# Designing a minibinder for bacterial NADH pyrophosphatase

The target is a bacterial NADH pyrophosphatase, an enzyme that cleaves the pyrophosphate linkage of NADH. The site considered here spans helices, strands and loops, with aromatic side chains lying among charged ones.

Target sequence: MSQNFRNPVPTVDIIIETEGASKRGIVLIKRKNPPYGWAIPGGFVDYGETLEDAAKREAFEETGLTVELVRQFHTYSDPSRDPRQHTISTVFIAKAKGEPKGMDDAMEAKIFRFDEIPQDMAFDHRKILEDYFTAKY

Starting binder, 91 residues: MSKKEELEKDFEEWKEEKLKAQRAGKAVTKALVKRLKELIEQVTDPDQSEIMRRIAAIAARLKFFYADDEELVPLLEEILKRAEELRRRFQ

This is the structural model for those sequences.
């Protein structure tokens, strides 16, 4: 394989429409590491993994939820979206039932409603949620 | 300003109100839903179908989020019923 390419890194993020015990909404996680803030659950795609398998895996690893993928929502590729490196994220909409719990890279995981979205969002995830809540895609 | 341009302007205003709302609370959410109902009622022409799609998608998500809310669900169901009627009419 060629060894000198500077390729962007593929990632996934998962908007998990969740029916909890007393609340329905989307799941956000509070990040343990920089960049700090709330984020949509997600992570890097492993070598040899499909985007769909990565989405299901990352959702479970960070929130404890087993999700059903509904569809790809949109792919976000601004080169500056991730301050750590040049990433591309394919965002999925998914469904789950249960209570999320912060796992792996997340200090907390919580269900948020339409009117509860925090101001302190990591990456470009505020833009992603604005697009989702206004049904841009 | 044409009817299409008026609806687009009014929907953009709705979006700005939603995006400005910090901790919106029930009363602000209900006002936003009532405004969505007004917007879907302005849809009269197939060339407005993208805004219709967005209003319907927003209403469907809100119905999921607020499924136990006795005040919001009927309003959201009215929006979805209107969107389905329009979708059939524009086919």
């Amino acid at each position: 394989m060629s060894q000198n390419f500077r390729n962007p890194v593929p990632t996934v993020d998962i908007i998990i429409e969740t029916e909890g015990a007393s609340k329905r909404g989307i799941v956000l996680i509070k990040r343990k590491n920089p960049p700090y803030g709330w984020a949509i659950p997600g992570g890097f795609v492993d070598y040899g993994e499909t985007l769909e398998d990565a989405a299901k895996r990352e959702a479970f690893e960070e929130t404890g939820l087993t999700v059903e993928l509904v569809r790809q929502f949109h792919t976000y590729s601004d080169p500056s979206r991730d301050p750590r490196q040049h990433t591309i994220s394919t965002v999925f909409i998914a469904k789950a039932k249960g209570e999320p719990k912060g796992m792996d890279d997340a200090m907390e995981a919580k269900i948020f409603r339409f009117d509860e979205i925090p101001q302190d969002m990591a990456f470009d995830h505020r833009k992603i949620l604005e697009d989702y809540f206004t049904a841009k895609y | 300003m044409s009817k299409k341009e008026e609806l687009e302007k009014d929907f953009e205003e709705w979006k700005e109100e939603k995006l400005k709302a910090q901790r919106a609370g029930k009363a602000v959410t209900k006002a936003l839903v009532k405004r969505l109902k007004e917007l879907i009622e302005q849809v009269t022409d197939p060339d407005q179908s993208e805004i219709m799609r967005r209003i319907a998608a927003i209403a469907a998500r809100l119905k999921f989020f607020y499924a136990d809310d006795e005040e919001l669900v009927p309003l959201l169901e009215e929006i979805l019923k209107r969107a389905e009627e329009l979708r059939r009419r524009f086919q």

All structures and outcomes below are computed, and no experiment supports any statement about binding.

The starting binder meets the target mainly through helices 1 and 3. On helix 1, K15, K18 and L19 rest against target T134, F114 and E130, respectively. On helix 3, R53, R54 and R61 hydrogen-bond to backbone near the target's C-terminus, while F64, F65 and Y66 form a row of aromatic contacts.

Each variant alters the current lead, the best design so far, and is compared with it. Changes always refer to binder residues.

1. R53N/R54M/D68E comes out far behind in the prediction. Replacing the two helix 3 arginines removes their hydrogen bonds to the backbone of target T134 and A135, leaving M54 resting on A135. Loop residue E68 finds no lasting partner. The lost bonds are a plausible cause, though the changes cannot be separated.

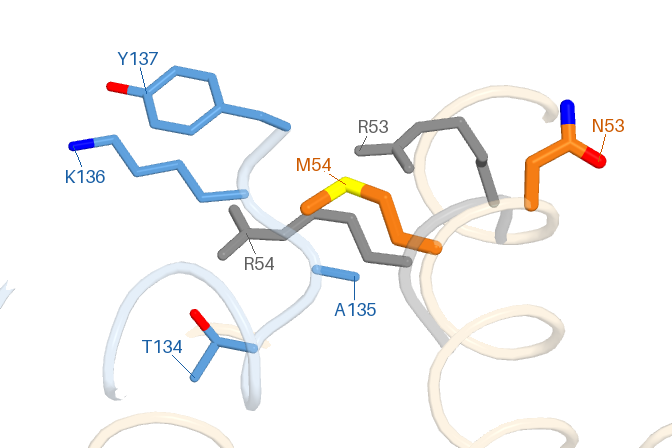
R54M and R53N near target T134, A135 and K136, with old side chains gray, new ones orange and target residues blue. Each close-up shows one of several predicted models, with close polar atoms joined by dashes; the text counts only contacts that most of the models share.

2. W14F/F64N/F65H is much less likely to bind, by the model. Binder F64 lay across target E17, T18, E19 and R24, whereas N64 only hydrogen-bonds to R24. H65 gains hydrogen bonds but leaves target I26 and Y132, and position 14 loses a faint touch on target F114. Polar contacts seem a poor exchange for this aromatic packing.

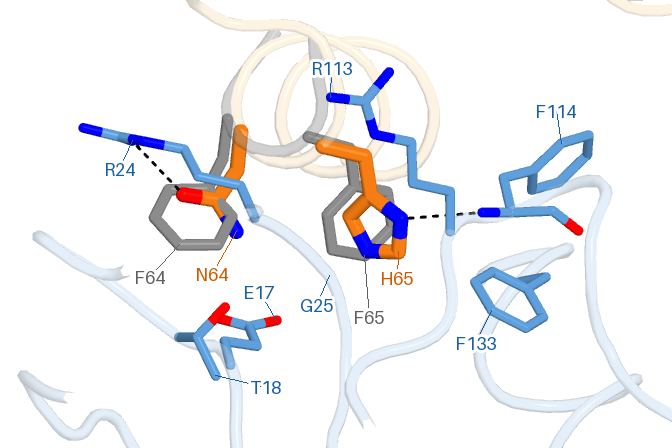
F65H and F64N beside target E17, T18, R24, G25, F114 and F133.

3. K26R/R53K/F65M is about level by the score, so the lead stays. Flexible, nonpolar M65 still reaches target G25, F114 and F133, and binder R26 and T29 gain hydrogen bonds to target D115. K53 loses the bond to target A135, suggesting that this contact is dispensable or can be offset.

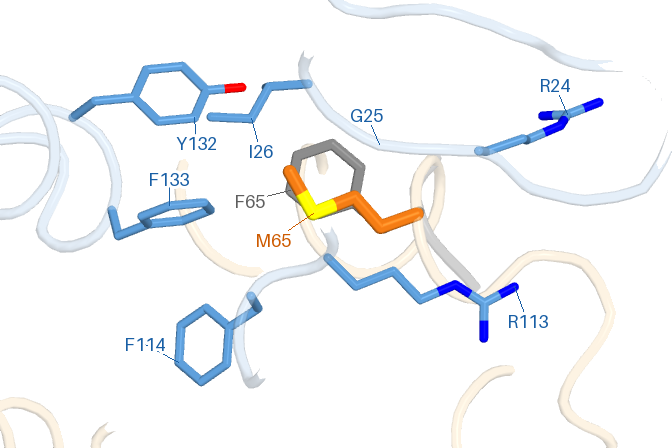
F65M among target G25, I26, R113, F114, Y132 and F133.

4. R23D/R53H/F64Y is predicted to destabilize the complex. Y64 holds target R24 but lets go of E17, T18 and E19, perhaps because its added hydroxyl fits poorly. H53 loses the bond to target A135, and position 23 remains peripheral. A new salt bridge from binder R61 to target E17 does not rescue the variant.

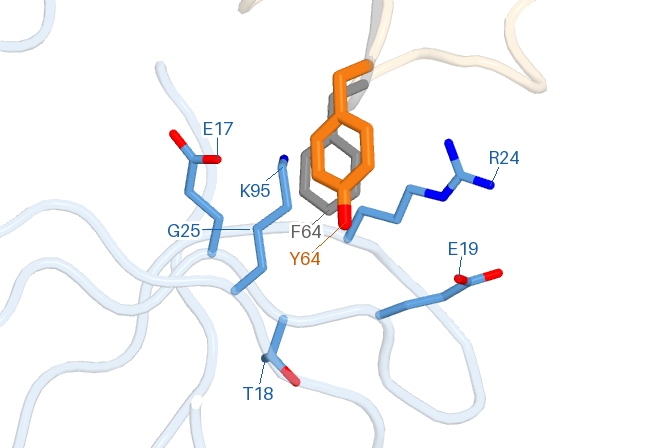
F64Y next to target E17, T18, E19 and R24.

5. R54K/I58T is far inferior by the score. Both helix 3 positions now merely graze the target around T134 and A135. Lysine keeps the charge but lacks arginine's broad array of hydrogen-bond donors, and threonine offers less nonpolar surface than isoleucine. Keeping the charge is apparently not enough to hold this patch.

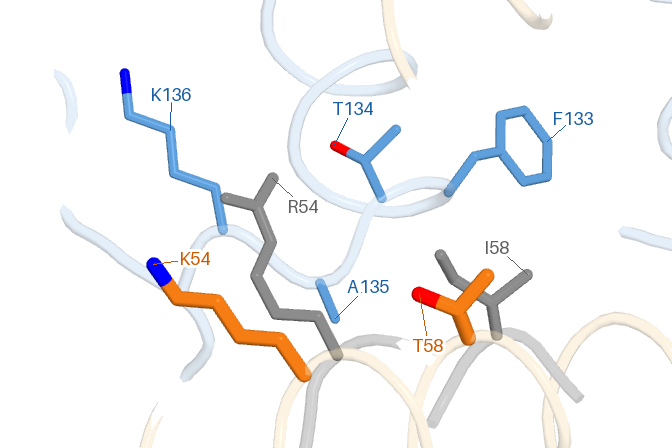
R54K and I58T opposite target F133, T134, A135 and K136.

6. With R53M/R54V/F65G, binding is far less likely, by the model. The binder cannot be placed reliably, so its new contacts are unknown. The changes remove two arginines that bonded to target backbone and the ring that lay among target I26, F114, Y132 and F133, probably weakening two patches at once.

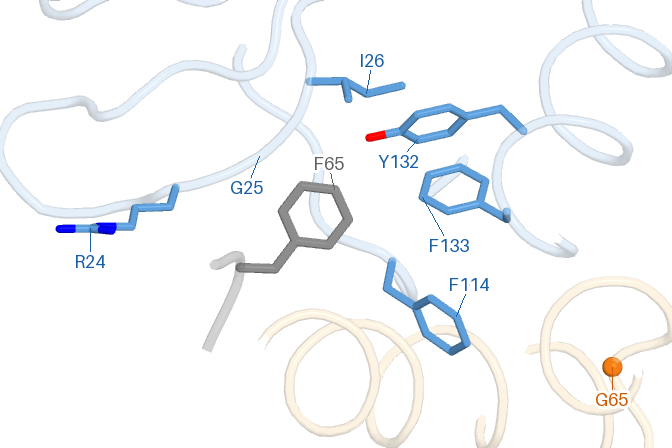
F65G, overlaid on the lead's pose, near target I26, F114, Y132 and F133.

7. F11H/L62I/A67L falls far behind in the prediction. I62 loses leucine's contact with target F114, H11 loses a glancing one with target T134, and L67 stays on target R24. Binder F65 also leaves target Y132. Isoleucine branches closer to the backbone and may not reach as well, but these modest losses only partly explain the drop.

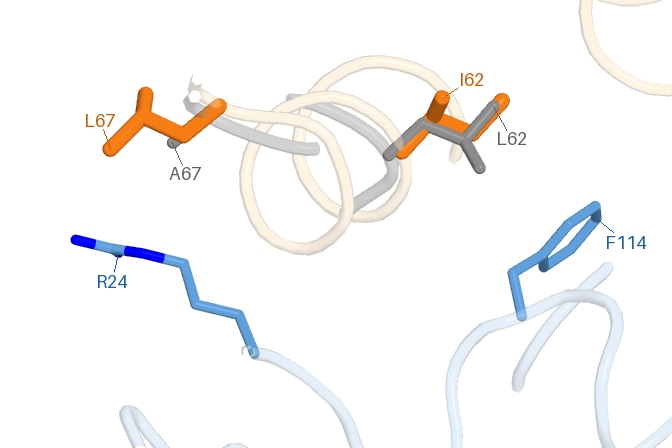
A67L and L62I with target R24 and F114.

8. Q22H/G25K/I58V is inferior by the score. In the binder's loop, K25 leans on target D115 where glycine made a backbone hydrogen bond. The shorter V58 keeps target T134 but loses A135, and H22 gives up faint contacts with target D115 and Q119. Several small losses may be adding up.

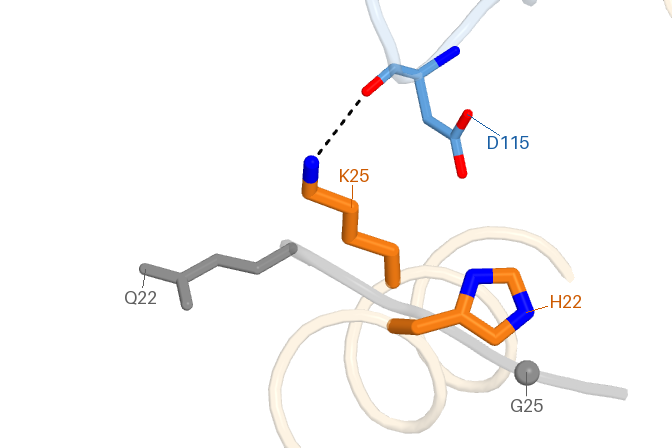
Q22H and G25K near target D115, with the old binder overlaid on the new pose.

9. L19R/R54L/F65W is predicted to destabilize the complex greatly. W65 adds a hydrogen bond to target Y132, but the binder shifts: R19 sits on target T134 instead of E130, L54 has no stable contact, and R53 loses its bond to target A135. A richer set of contacts at one position can accompany a poorer interface overall.

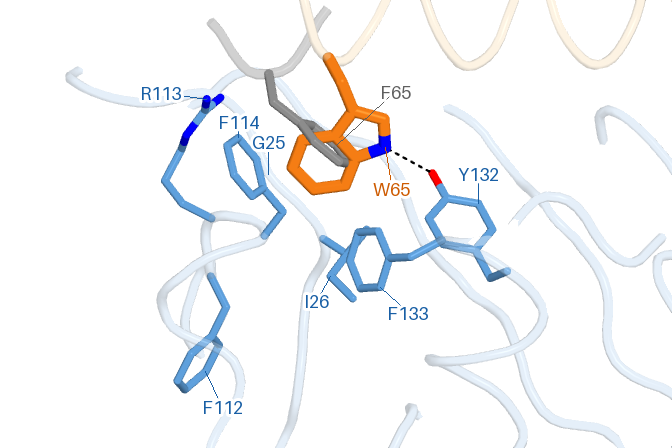
F65W amid target G25, I26, R113, F114, Y132 and F133.

10. G25L/F64N makes binding much less likely, by the model, and no dependable pose emerges. In the lead, binder G25 bonds to target D115 and binder F64 covers the patch around target T18. Losing either glycine's backbone freedom or the ring's flat surface could be responsible.

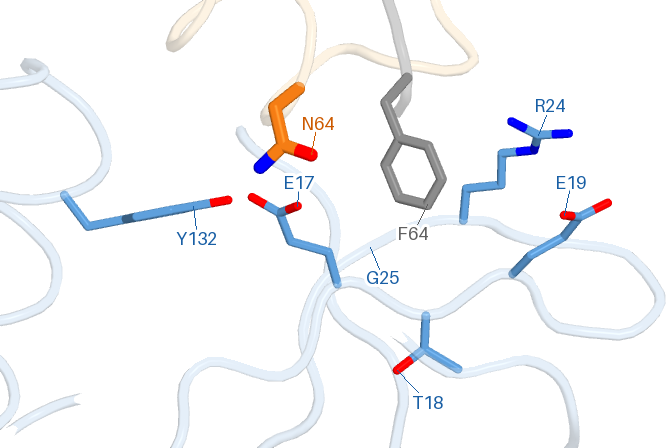
F64N, overlaid on the lead's pose, beside target E17, T18, E19 and R24.

11. Q22Y/R53W ends up far behind in the prediction. Neither large ring finds a seat: Y22 only skims target I117 and Q119, and W53 loses the bond to target A135. That bond also vanished in variant 3 at no net cost, so the contacts leave the size of this drop unexplained.

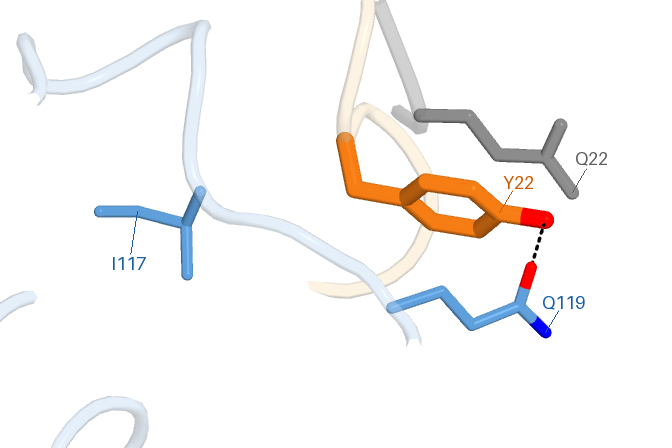
Q22Y alongside target I117 and Q119.

12. K18R/L62F/Y66N comes out ahead in the prediction and becomes the current lead. F62 sets an aromatic ring against target F114, while R18 keeps the bond to that residue's backbone and packs against target F133. N66 exchanges tyrosine's contacts for a hydrogen bond to target R113. Binder L19 and R53 also gain contacts with target T134 and Y137, respectively. Ring-to-ring packing may help, but no change can be credited alone, and all three carry forward.

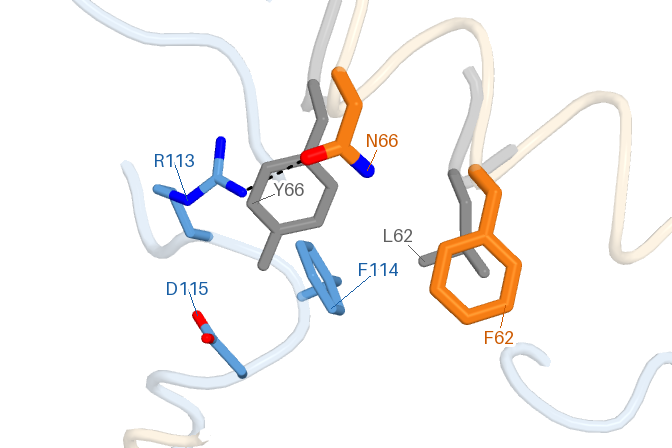
Y66N and L62F beside target R113, F114 and D115.

13. R18Q/A57L/F65L leaves predicted stability about the same and is not kept. L65 retains only target G25 and F133, but L57 now rests on target A135. Q18 contacts target F114 and F133, and binder Q22 gains contacts with target F114, I117 and R126. These additions may balance the smaller footprint at position 65.

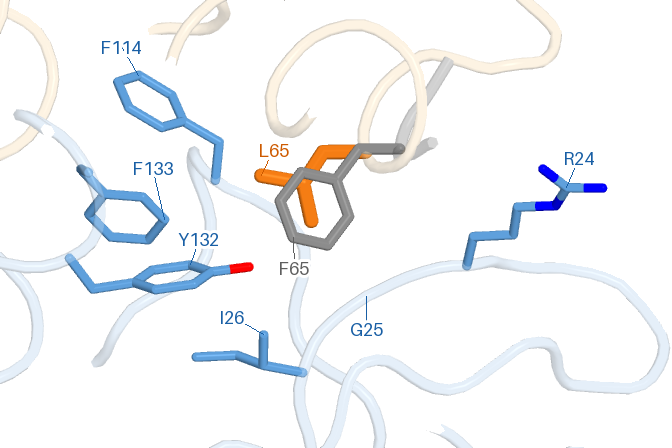
F65L among target G25, I26, F114, Y132 and F133.

14. By the score, L19E/R54L is far inferior. No trustworthy pose is found, so any explanation rests on the lead's contacts. E19 would put a negative charge beside target E130, and the L54 side chain cannot hydrogen-bond to the backbone of target T134 and A135.

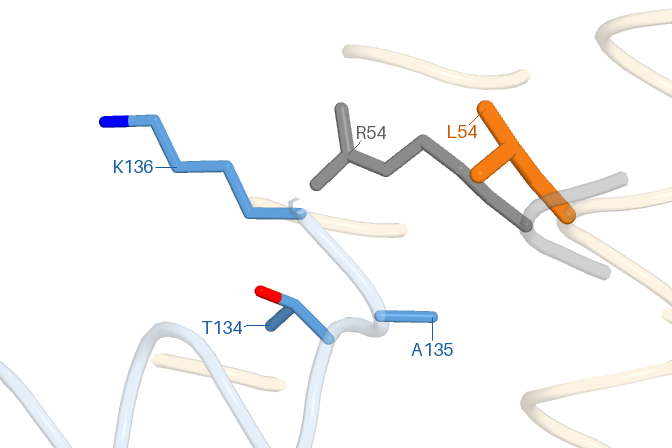
R54L with target T134, A135 and K136.

15. F11Q/R23V/R61P is far less likely to bind, by the model, and its placement is uncertain. Binder R61 had packed against target Y132 and bonded to its backbone; proline cannot donate that bond and probably distorts helix 3. Binder F11 had brushed target T134 and R23 had shared a backbone bond with target D115, so those changes may contribute too.

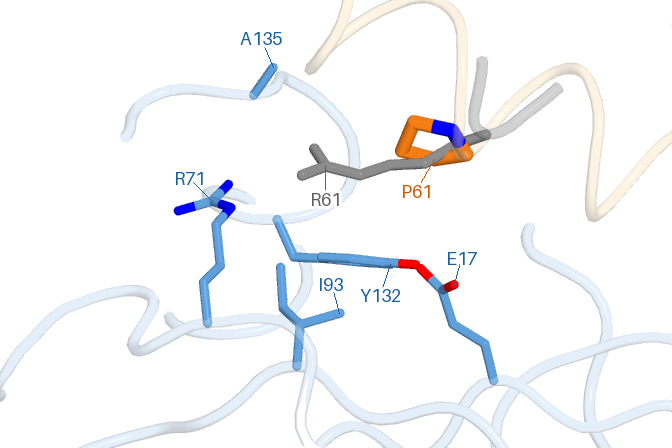
R61P near target E17, R71, I93 and Y132.

16. R18L/Q22L is predicted to stabilize the complex, and both changes enter the current lead. On helix 1, Q22 had bonded to the backbone of target I117; L22 instead nestles among target F114, I117, E130 and F133. L18 trades its bond to target F114 for packing against it, and binder R23 gains a salt bridge to target E130. The likely gain is burial of a largely hydrophobic patch under nonpolar side chains.

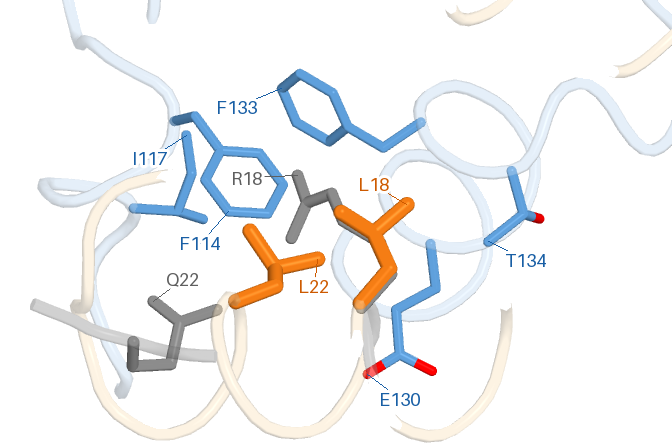
Q22L and R18L near target F114, I117, E130 and F133, with the old binder overlaid on the new pose.

17. A21T/R54H/F65W comes out behind in the prediction. T21 stays on target F114, H54 preserves the bonds to target T134 and A135, and W65 broadens its contacts. Binder R53, however, loses its bonds to target A135 and Y137. Tryptophan's bulk may nudge helix 3, though the contacts offer no clear cause.

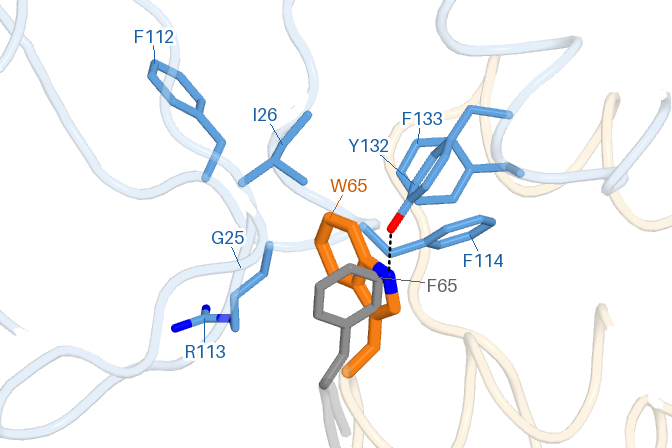
F65W surrounded by target G25, I26, R113, F114, Y132 and F133.

18. K26F/F65L is about as likely to bind, by the model, and the lead stands. Loop residue F26 only brushes target F114 and D115, as lysine did. L65 loses target I26 and Y132 but keeps G25 and F133. As in variant 13, a medium-sized nonpolar side chain seems sufficient here.

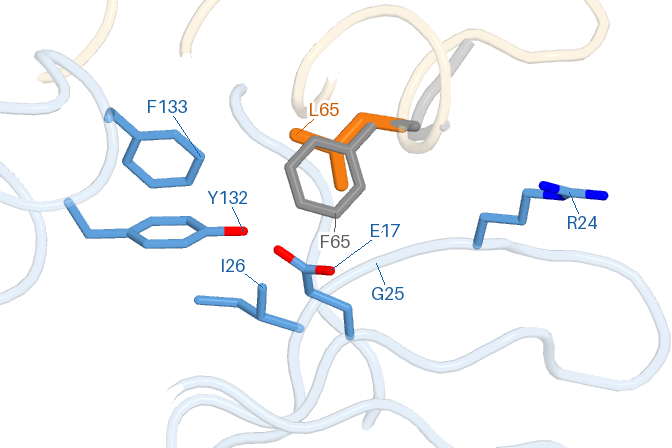
F65L next to target G25, I26, Y132 and F133.

19. F11Y/E12R/L22M roughly ties in the prediction and is not adopted. M22 fills leucine's patch and also reaches target L129. Y11 bonds to the backbone of target T134, while binder R54 moves its backbone bonding from target T134 and A135 to K136. R12 makes no lasting contact. The interface appears rearranged without a net gain.

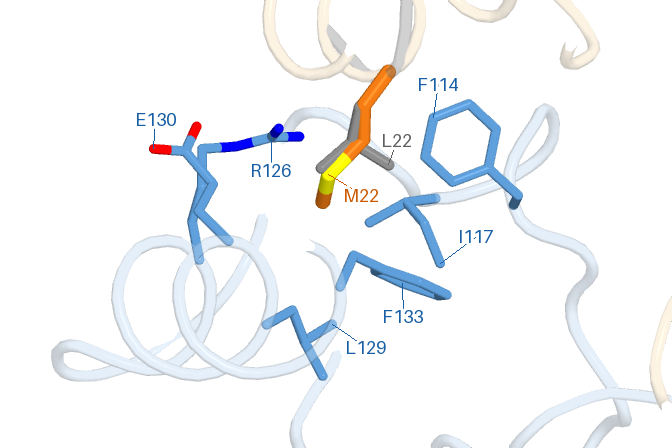
L22M among target F114, I117, L129, E130 and F133.

The best design is variant 16, which is far superior to the start by the score and has a confidently predicted interface. Relative to the starting binder, it carries K18L/Q22L/L62F/Y66N.

Final sequence: MSKKEELEKDFEEWKEELLKALRAGKAVTKALVKRLKELIEQVTDPDQSEIMRRIAAIAARFKFFNADDEELVPLLEEILKRAEELRRRFQ

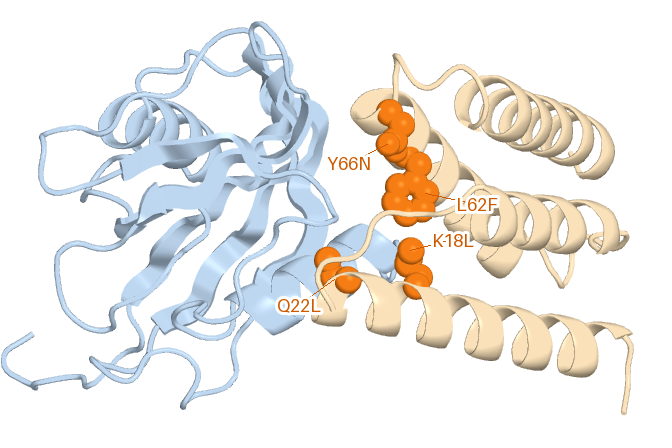
The final complex, with the target pale blue, the binder pale orange and side chains that differ from the start as orange spheres.

The predictions favor nonpolar cover over target F114, I117 and F133. Binder L18, L22 and F62 supply it, with methionine apparently acceptable at 22. At the edges, binder L19 lies against target E130 and T134, and R23 pairs with target E130. Position 66 does not appear to need a ring.

On helix 3, they favor arginine at 54 and 61 to bond with target backbone, isoleucine at 58 against target T134 and A135, and phenylalanine at 64 across target E17, T18, E19 and R24. Binder R53 seems more negotiable. Position 65 suits phenylalanine, leucine or methionine against target G25 and F133.

Because the changes came in groups, what to avoid is also an inference. The predictions disfavor replacing binder R54, shrinking I58, putting proline at 61 or isoleucine at 62, making 64 more polar, and placing glycine, histidine or tryptophan at 65. Overall, they favor a binder that covers the target's hydrophobic patch while keeping its arginines on the nearby backbone.